The target is bS6, a protein of the small ribosomal subunit, here from Clostridia. The site is mostly a face of beta strands with an adjoining loop, where aromatic and aliphatic side chains lie among charged ones. The binder is a nanobody of 118 residues, and both chains are numbered sequentially, without an antibody numbering scheme. All structures and binding effects here are computed, and would take experiments to confirm.

Target sequence: MDRKYEMVYILNPTLSDEELAAVTERIKTNVENTSATIDNVDDWGRKRLAYEIDDQKEGNYTVMSFSADAEAPKEIERLMKITDGVMRFLIVRQPA

Starting nanobody: QVQLVETGGGLVQPGGSLKLSCAASGSPVSKYMMGWYRQAPGKQRELVATMLPSGGTYSEDSVKGRFTISRDNAKNTVYLQMNSLKPEDTAVYYCNAESTRPGGGDYWGQGTQVTVSS

Here is the predicted structure of the unmutated complex.
């Protein structure tokens, strides 16, 4: 029984374009290696942060929607915590 | 381009409930990542709960199960239902709207005081 989720993640704005692409691909691969299917990736771009993270006042925001069983978000959270370049992330369940 | 006004704060006993309102004008709240933050004296401002434009919601672990963010698009208002309040929830609570477009910033309300004490 799949549920729908969204993940917002913020990448360090000092990463080069090449580094941003590499981190983004690593995140995609990690998510796909769980039970999740990526439904959409929406690049919100560089934005000012609501509060400072890692001494940065900006970050590169991405919103990924995915479908998965109830266990996948926990594994995705673990993987995000150990992914270099990710300053912050959160995972929400989409409303039905 | 959005203005935010928080209401609903006050003094409440431990275990009590409050519902905060964040009335917005100038732009629809559904276009923003809406959030509630709080700041206790001498502490950094911290995220409490957030709602994506899609309607998906997130709450920090310290308030998970007790606080619920919701939205009424017709009233252009975001709410924070706070239950089972504890003295450590005492803070000024701020509503925030974050733009979803590149280069966009965020907008803050003036804050509303919540005090939880016997």
């Amino acid at each position: 029984m799949d549920r729908k989720y969204e993940m917002v993640y913020i990448l360090n704005p000092t990463l080069s374009d090449e580094e941003l692409a590499a981190v983004t691909e690593r995140i995609k691969t990690n998510v796909e290696n769980t039970s999740a299917t990526i439904d959409n990736v929406d690049d919100w771009g560089r934005k000012r942060l609501a509060y400072e993270i890692d001494d940065q006042k900006e970050g590169n925001y991405t919103v990924m929607s995915f479908s998965a069983d109830a266990e996948a978000p926990k594994e995705i959270e673990r993987l995000m915590k150990i992914t270099d370049g990710v300053m912050r992330f959160l995972i929400v369940r989409q409303p039905a | 381009q959005v203005q935010l006004v928080e209401t609903g704060g006050g003094l409440v006993q431990p275990g009590g409930s409050l519902k905060l309102s964040c009335a917005a004008s100038g732009s629809p709240v559904s276009k923003y990542m809406m959030g509630w933050y709080r700041q206790a004296p001498g502490k950094q401002r911290e995220l409490v709960a957030t709602m994506l434009p899609s309607g998906g919601t997130y709450s920090e672990d310290s308030v998970k199960g007790r606080f619920t963010i919701s939205r009424d698009n017709a009233k252009n208002t975001v709410y924070l239902q706070m239950n089972s309040l504890k003295p450590e929830d005492t803070a000024v609570y701020y509503c925030n709207a974050e733009s979803t477009r590149p280069g966009g910033g965020d907008y803050w309300g003036q804050g509303t005081q919540v005090t939880v004490s016997s």

In the starting model, CDR3 runs alongside target W44 and K47, with M33 of CDR1 also against the tryptophan. CDR2 covers target E6, V8, L90 and V92. The framework takes part too: binder Y37 and W108 meet the target loop around A50, and binder E60 forms a salt bridge with target R88. Each mutant is built on the incumbent, the best design so far, and judged against it.

The first mutant is R101G, which removes a CDR3 arginine that only grazes target W44 and K47. Predicted affinity is essentially unchanged, and the starting design stays. The glycine is just as marginal, while binder E98 settles against target Y61. The arginine side chain seems to contribute little.

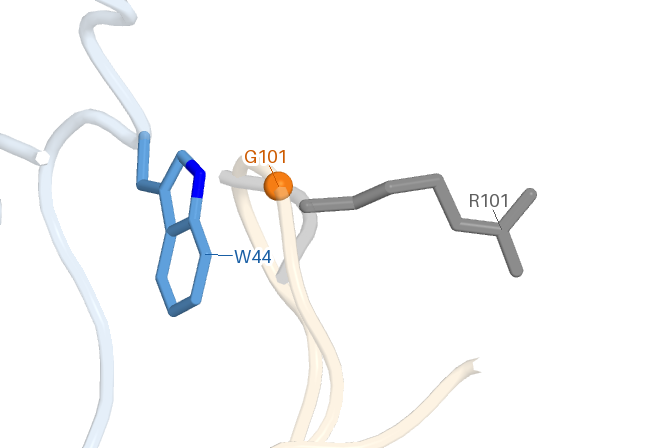
R101G beside target W44, with the old side chain gray, the new one orange and target residues blue, as in all the close-ups. Only one of the repeated predictions is pictured each time, with dashes for its possible hydrogen bonds; the text follows the consensus of the predictions, so the two can differ.

G56Y puts an aromatic ring in CDR2, where the glycine lies at the fringe of target V92, R93 and P95. This is a much poorer predicted binder, and the model cannot place it with confidence. There may be no room for a ring, or the turn may need a small residue.

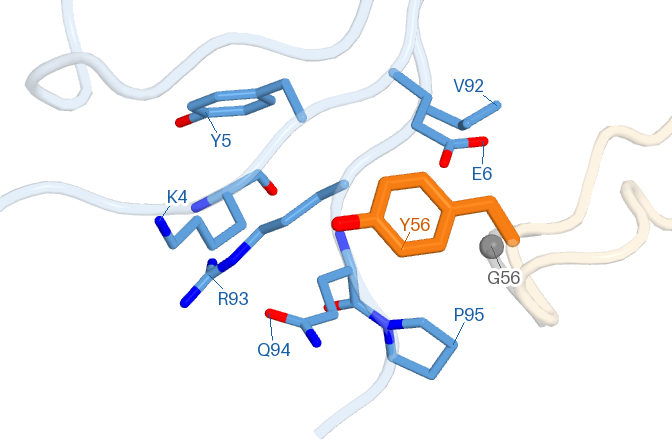
G56Y with target E6 and V92 through P95.

Two CDR3 changes come together in T100L and G104E. The threonine rests on target W44, and the glycine makes a backbone hydrogen bond to target K47. Predicted affinity falls steeply, leaving no reliable pose. Leucine might crowd the tryptophan, or glutamate might restrict a flexible loop, but the blame cannot be divided.

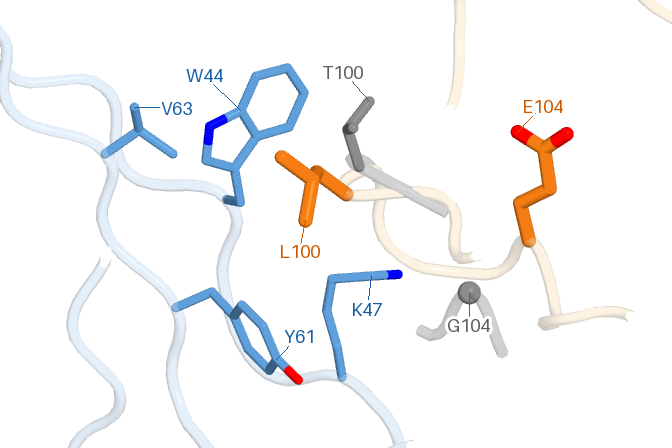
T100L and G104E with target W44, K47, Y61 and V63.

G105N replaces a CDR3 glycine that brushes target K47. Predicted affinity holds level, so the change is not kept. The asparagine finds no lasting partner. Binder D106 gains a salt bridge to that lysine while binder G104 loses its backbone bond to it, and the two effects may cancel.

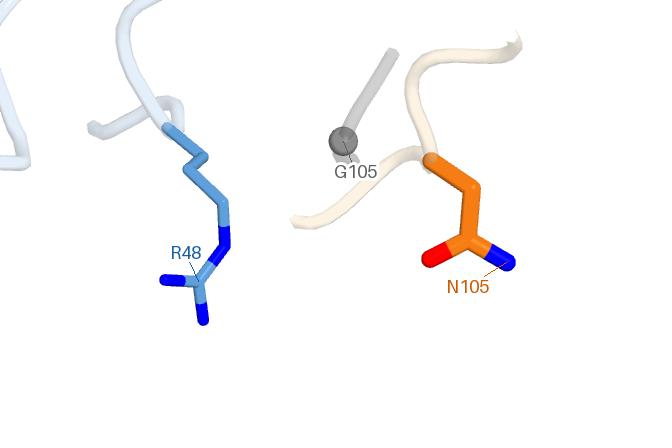
G105N near target R48.

In CDR2, Y58 lies against target L90, and Y58I exchanges its ring for a branched aliphatic chain. The mutant is a poorer predicted binder, with an uncertain placement. Hydrophobicity alone is apparently not enough, and the reach or flat face of tyrosine probably matters.

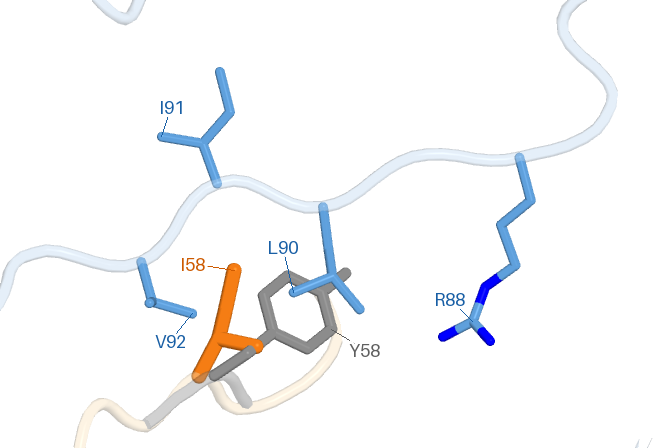
Y58I with target R88, L90, I91 and V92.

The next mutant combines L52V with R101Y. The CDR2 leucine sits against target E6, V8 and V92, while the arginine has only its glancing contact with target W44 and K47. Predicted affinity drops sharply, and no dependable pose emerges. A shorter valine could leave a gap over the strands, though this pair alone cannot show which change is responsible.

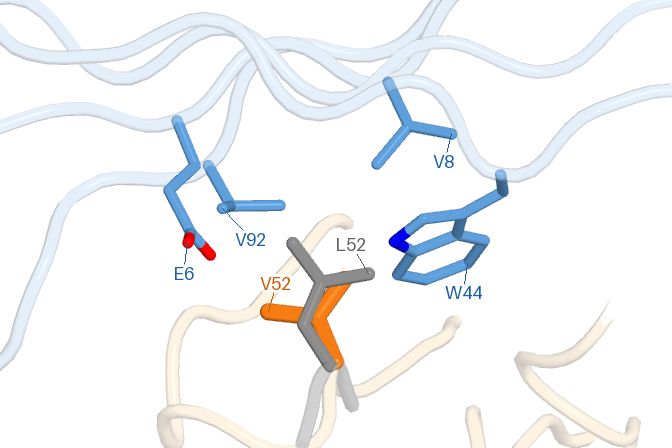
L52V with target E6, V8, W44 and V92.

S54A takes away the CDR2 hydroxyl that hydrogen bonds to target E6. Predicted affinity falls, and the pose becomes doubtful. Since so little else is altered, the likely cost is that bond, with the glutamate left short of a polar partner.

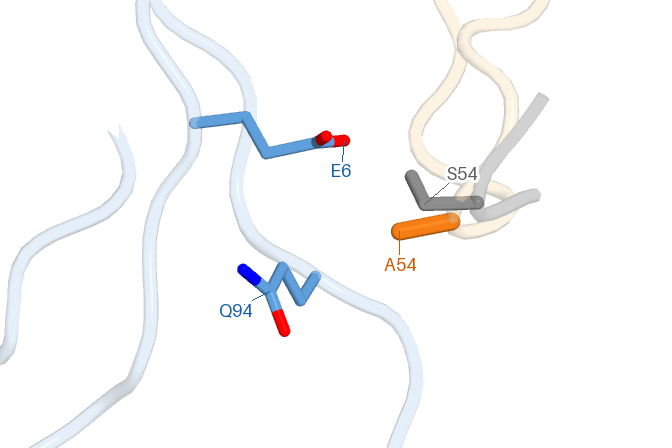
S54A with target E6 and Q94.

R101Y now comes by itself, again replacing the arginine that skims target W44 and K47. It is neither a better nor a poorer predicted binder. The tyrosine hardly engages those residues either. Its harmlessness here points to L52V as the likely cause of the earlier double mutant's loss.

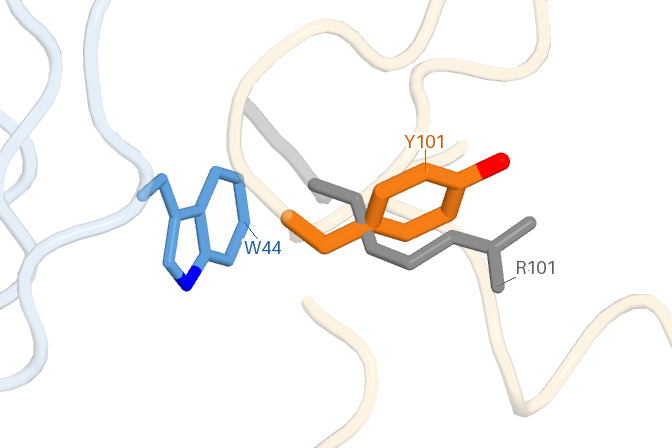
R101Y beside target W44.

R101K keeps the positive charge of that same loosely contacting arginine. Predicted affinity stays where it was. The lysine remains peripheral, and binder E98 again leans on target Y61. With glycine, tyrosine and lysine all equivalent, the target appears indifferent to this side chain.

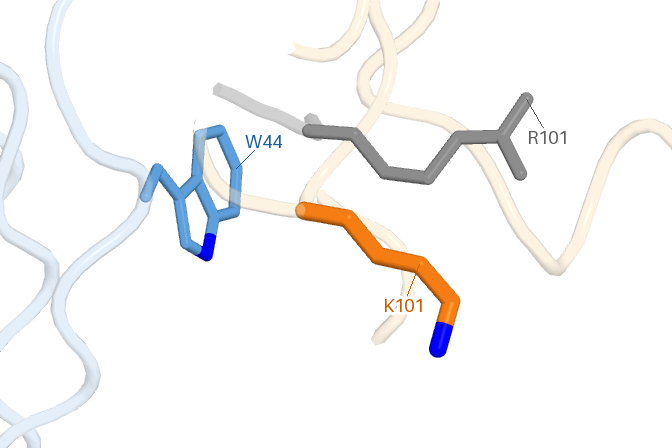
R101K beside target W44.

G103R adds a long cationic side chain where CDR3 only just reaches target R46. There is no real movement in predicted affinity, and the starting design is still the incumbent. Residue 103 now shares a backbone hydrogen bond with target R46, and binder E98 nestles against target K47 and Y61. The contacts do not explain why these additions bring no benefit.

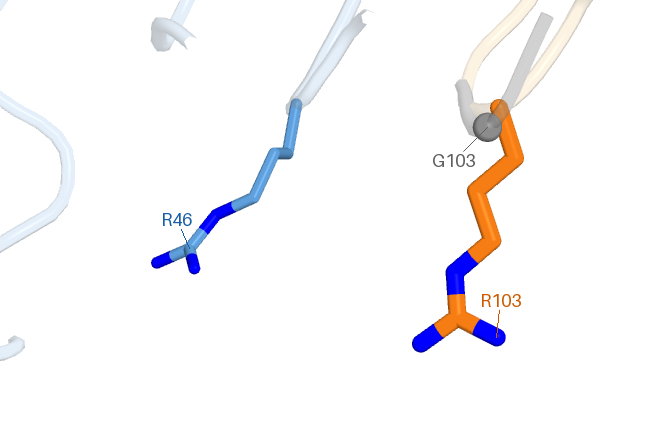
G103R near target R46.

R101G returns, this time with P102R. The old arginine is at the edge of target W44 and K47, and the proline rests on W44. Predicted affinity rises, and the double mutant becomes the incumbent. R102 keeps the tryptophan contact and reaches target D43, making a salt bridge with its side chain and a hydrogen bond to its backbone. G101 gains a backbone bond to target K47. Binder E98 trades its hydrogen bond to target Y61 for a salt bridge with K47, and framework Q44 meets target Y51. Because R101G alone was neutral, the new charge pair is the likeliest source of the gain, although the glycine may help the loop deliver it.

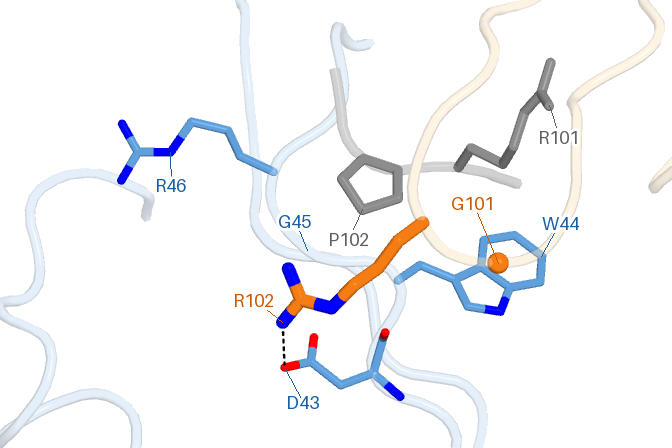
P102R and R101G with target D43, W44, G45 and R46.

L52K offers a positive charge where the CDR2 leucine now contacts target E6 and V8. The result is a far poorer predicted binder that cannot be docked with any assurance. A pairing with the glutamate looks plausible on paper, but the lysine would probably have to bury its charge beside the valine. Together with L52V, this suggests that the spot wants both the greasiness and the length of leucine.

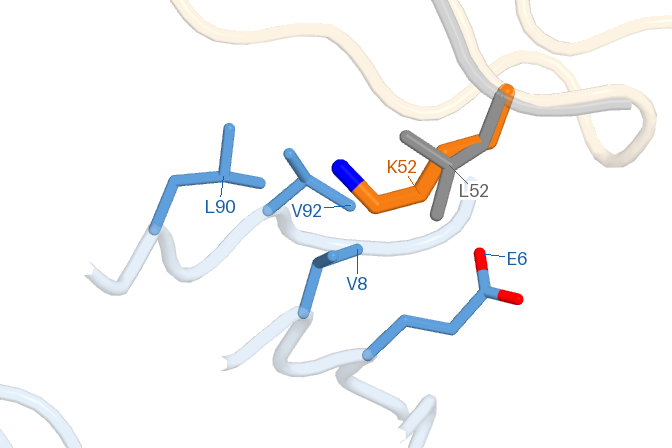
L52K laid onto the earlier design's pose, with target E6, V8, L90 and V92.

T50V swaps a hydroxyl for a methyl on a CDR2 residue that lightly touches target L90. This is a better predicted binder, and it takes over as the incumbent. The valine's own contact remains slight, but binder Y58 gains a hydrogen bond to target R88. The benefit may be indirect, with a nonpolar neighbour of the same shape helping to seat the tyrosine.

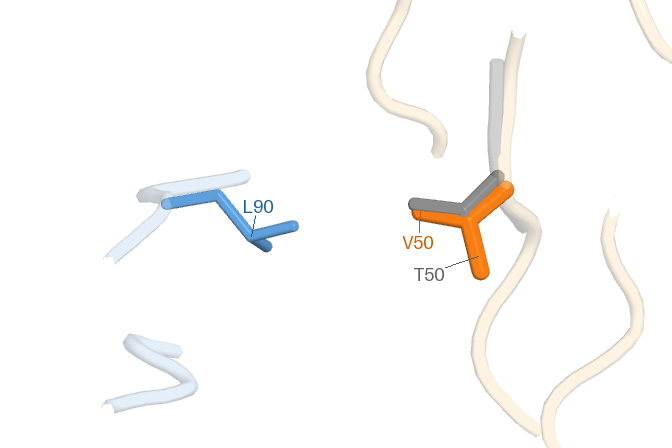
T50V near target L90.

E98L replaces the CDR3 glutamate that forms a salt bridge with target K47. Up goes the predicted affinity, and the change is carried forward. The leucine fits against target W44, K47 and Y61. Elsewhere, framework R45 gains a hydrogen bond to the backbone of target A50, and binder R102 comes off the tryptophan. Two aromatic rings and the aliphatic stem of a lysine make a largely nonpolar niche, where a carboxylate probably pays more to shed its water than the salt bridge returns.

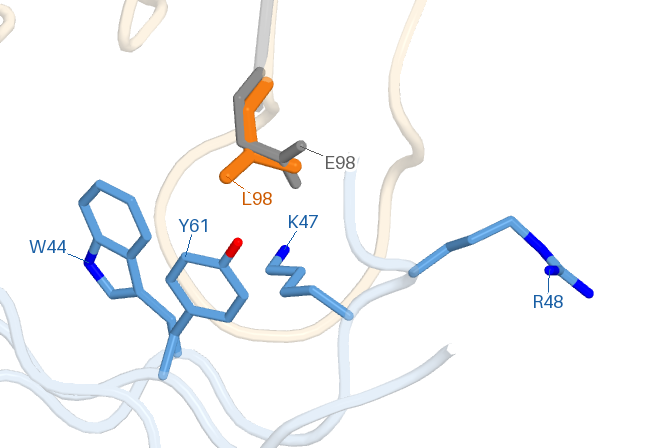
E98L with target W44, K47, R48 and Y61.

G101V puts a branched side chain on the glycine whose backbone bonds to target K47. Predicted affinity is about the same, so glycine stays. Valine preserves the bond, and another backbone bond to the lysine passes from binder G103 to G104. This again fits a position that works through its main chain.

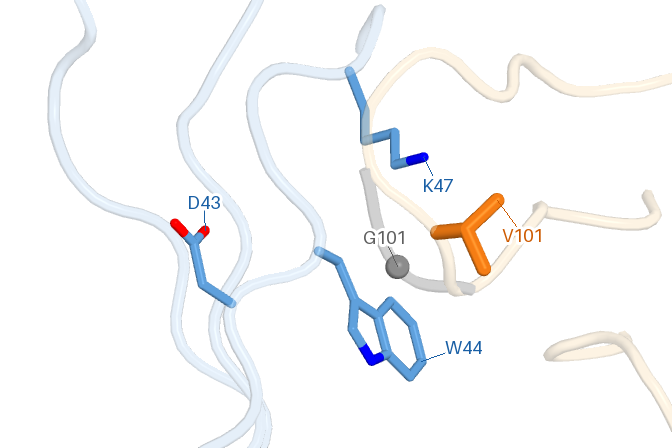
G101V with target D43, W44 and K47.

L98A trims the leucine lodged among target W44, K47 and Y61. The fall in predicted affinity is large. Alanine holds no steady contact, and the losses spread: binder M33 leaves target W44, S99 loses its backbone bond to target K47, and R102 shifts from target G45 back to W44. A regained contact between binder L52 and target V92 does not compensate. Leucine's advantage thus seems to come from filling the niche, beyond simply removing a charge.

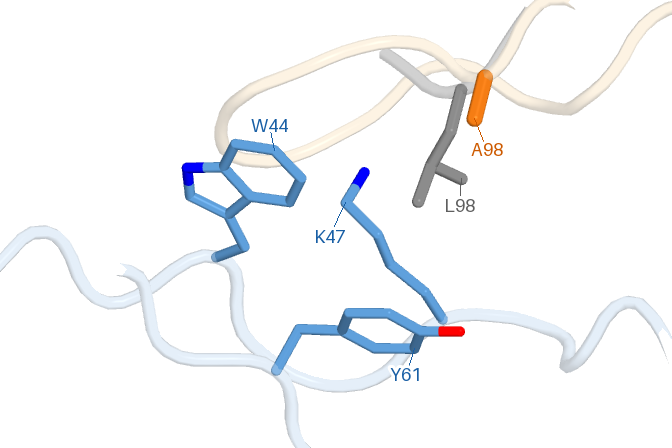
L98A with target W44, K47 and Y61.

S99N alters a CDR3 serine that binds target K47 through a backbone hydrogen bond. As a predicted binder it matches the incumbent, which is retained. The bond survives, and binder R102 picks up contact with target W44. A main-chain interaction would be expected to tolerate such a swap.

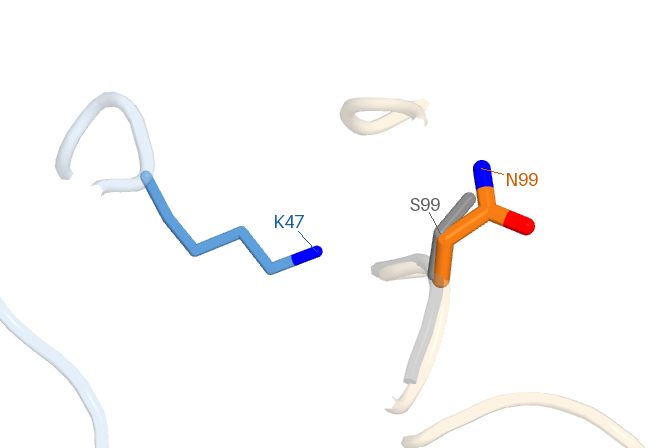
S99N beside target K47.

S99T adds a methyl to the same serine, with its backbone link to target K47. Predicted affinity is again little changed, and serine stays. The link persists, while binder R102 moves from target G45 to W44. Modest polar side chains appear interchangeable here.

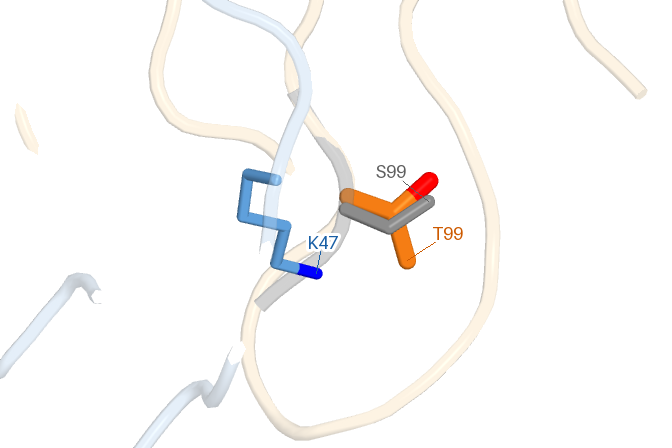
S99T beside target K47.

G56A adds a methyl to the CDR2 glycine bordering target V92, R93 and P95. It makes no appreciable difference to predicted affinity and is not adopted. Both the alanine and binder Y58 now touch target V92. Glycine is evidently not essential, so the trouble with tyrosine here was more likely its bulk.

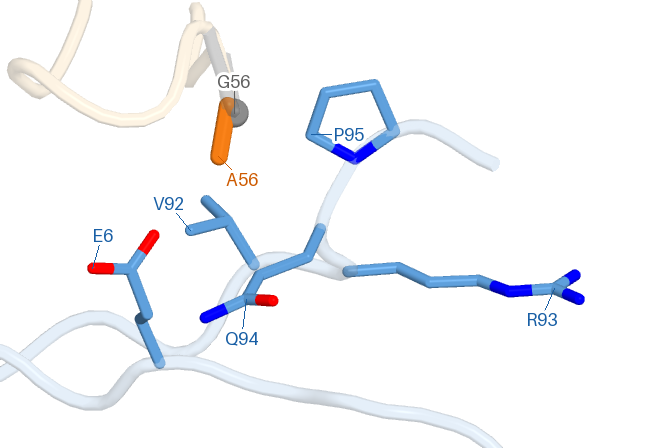
G56A with target E6 and V92 through P95.

The best design overall carries T50V, E98L, R101G and P102R. It is a much better predicted binder than the starting nanobody, and its interface is modelled with confidence.

Final nanobody: QVQLVETGGGLVQPGGSLKLSCAASGSPVSKYMMGWYRQAPGKQRELVAVMLPSGGTYSEDSVKGRFTISRDNAKNTVYLQMNSLKPEDTAVYYCNALSTGRGGGDYWGQGTQVTVSS

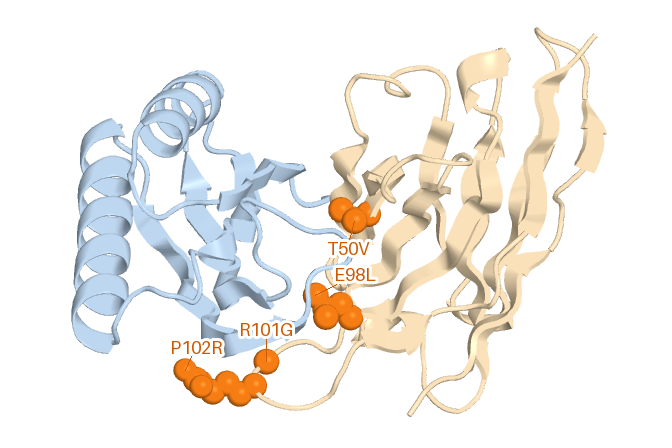
The final complex, with the target pale blue, the binder pale orange and side chains that differ from the start as orange spheres.

The predictions favor a binder that fills the niche formed by target W44, K47 and Y61 with a substantial hydrophobic side chain, leucine at 98 in preference to glutamate or alanine. Binder M33 and T100 flank the tryptophan, and an arginine at 102, alongside glycine at 101, reaches target D43. The CDR3 backbone holds target K47 from positions 99, 101 and 103, where the side chains tried matter little on their own.

In CDR2, the predictions favor leucine at 52 over target E6 and V8, a hydroxyl at 54 for E6, tyrosine at 58 for target L90 and R88, and nonpolar valine at 50. The framework completes the modelled interface, with E60 paired to target R88 and Y37, Q44, R45 and W108 around target A50 and Y51. The changes to avoid are a charged or probably a shorter residue at 52, loss of the hydroxyl at 54 or the tyrosine at 58, a bulky ring at 56, and the combination of T100L with G104E.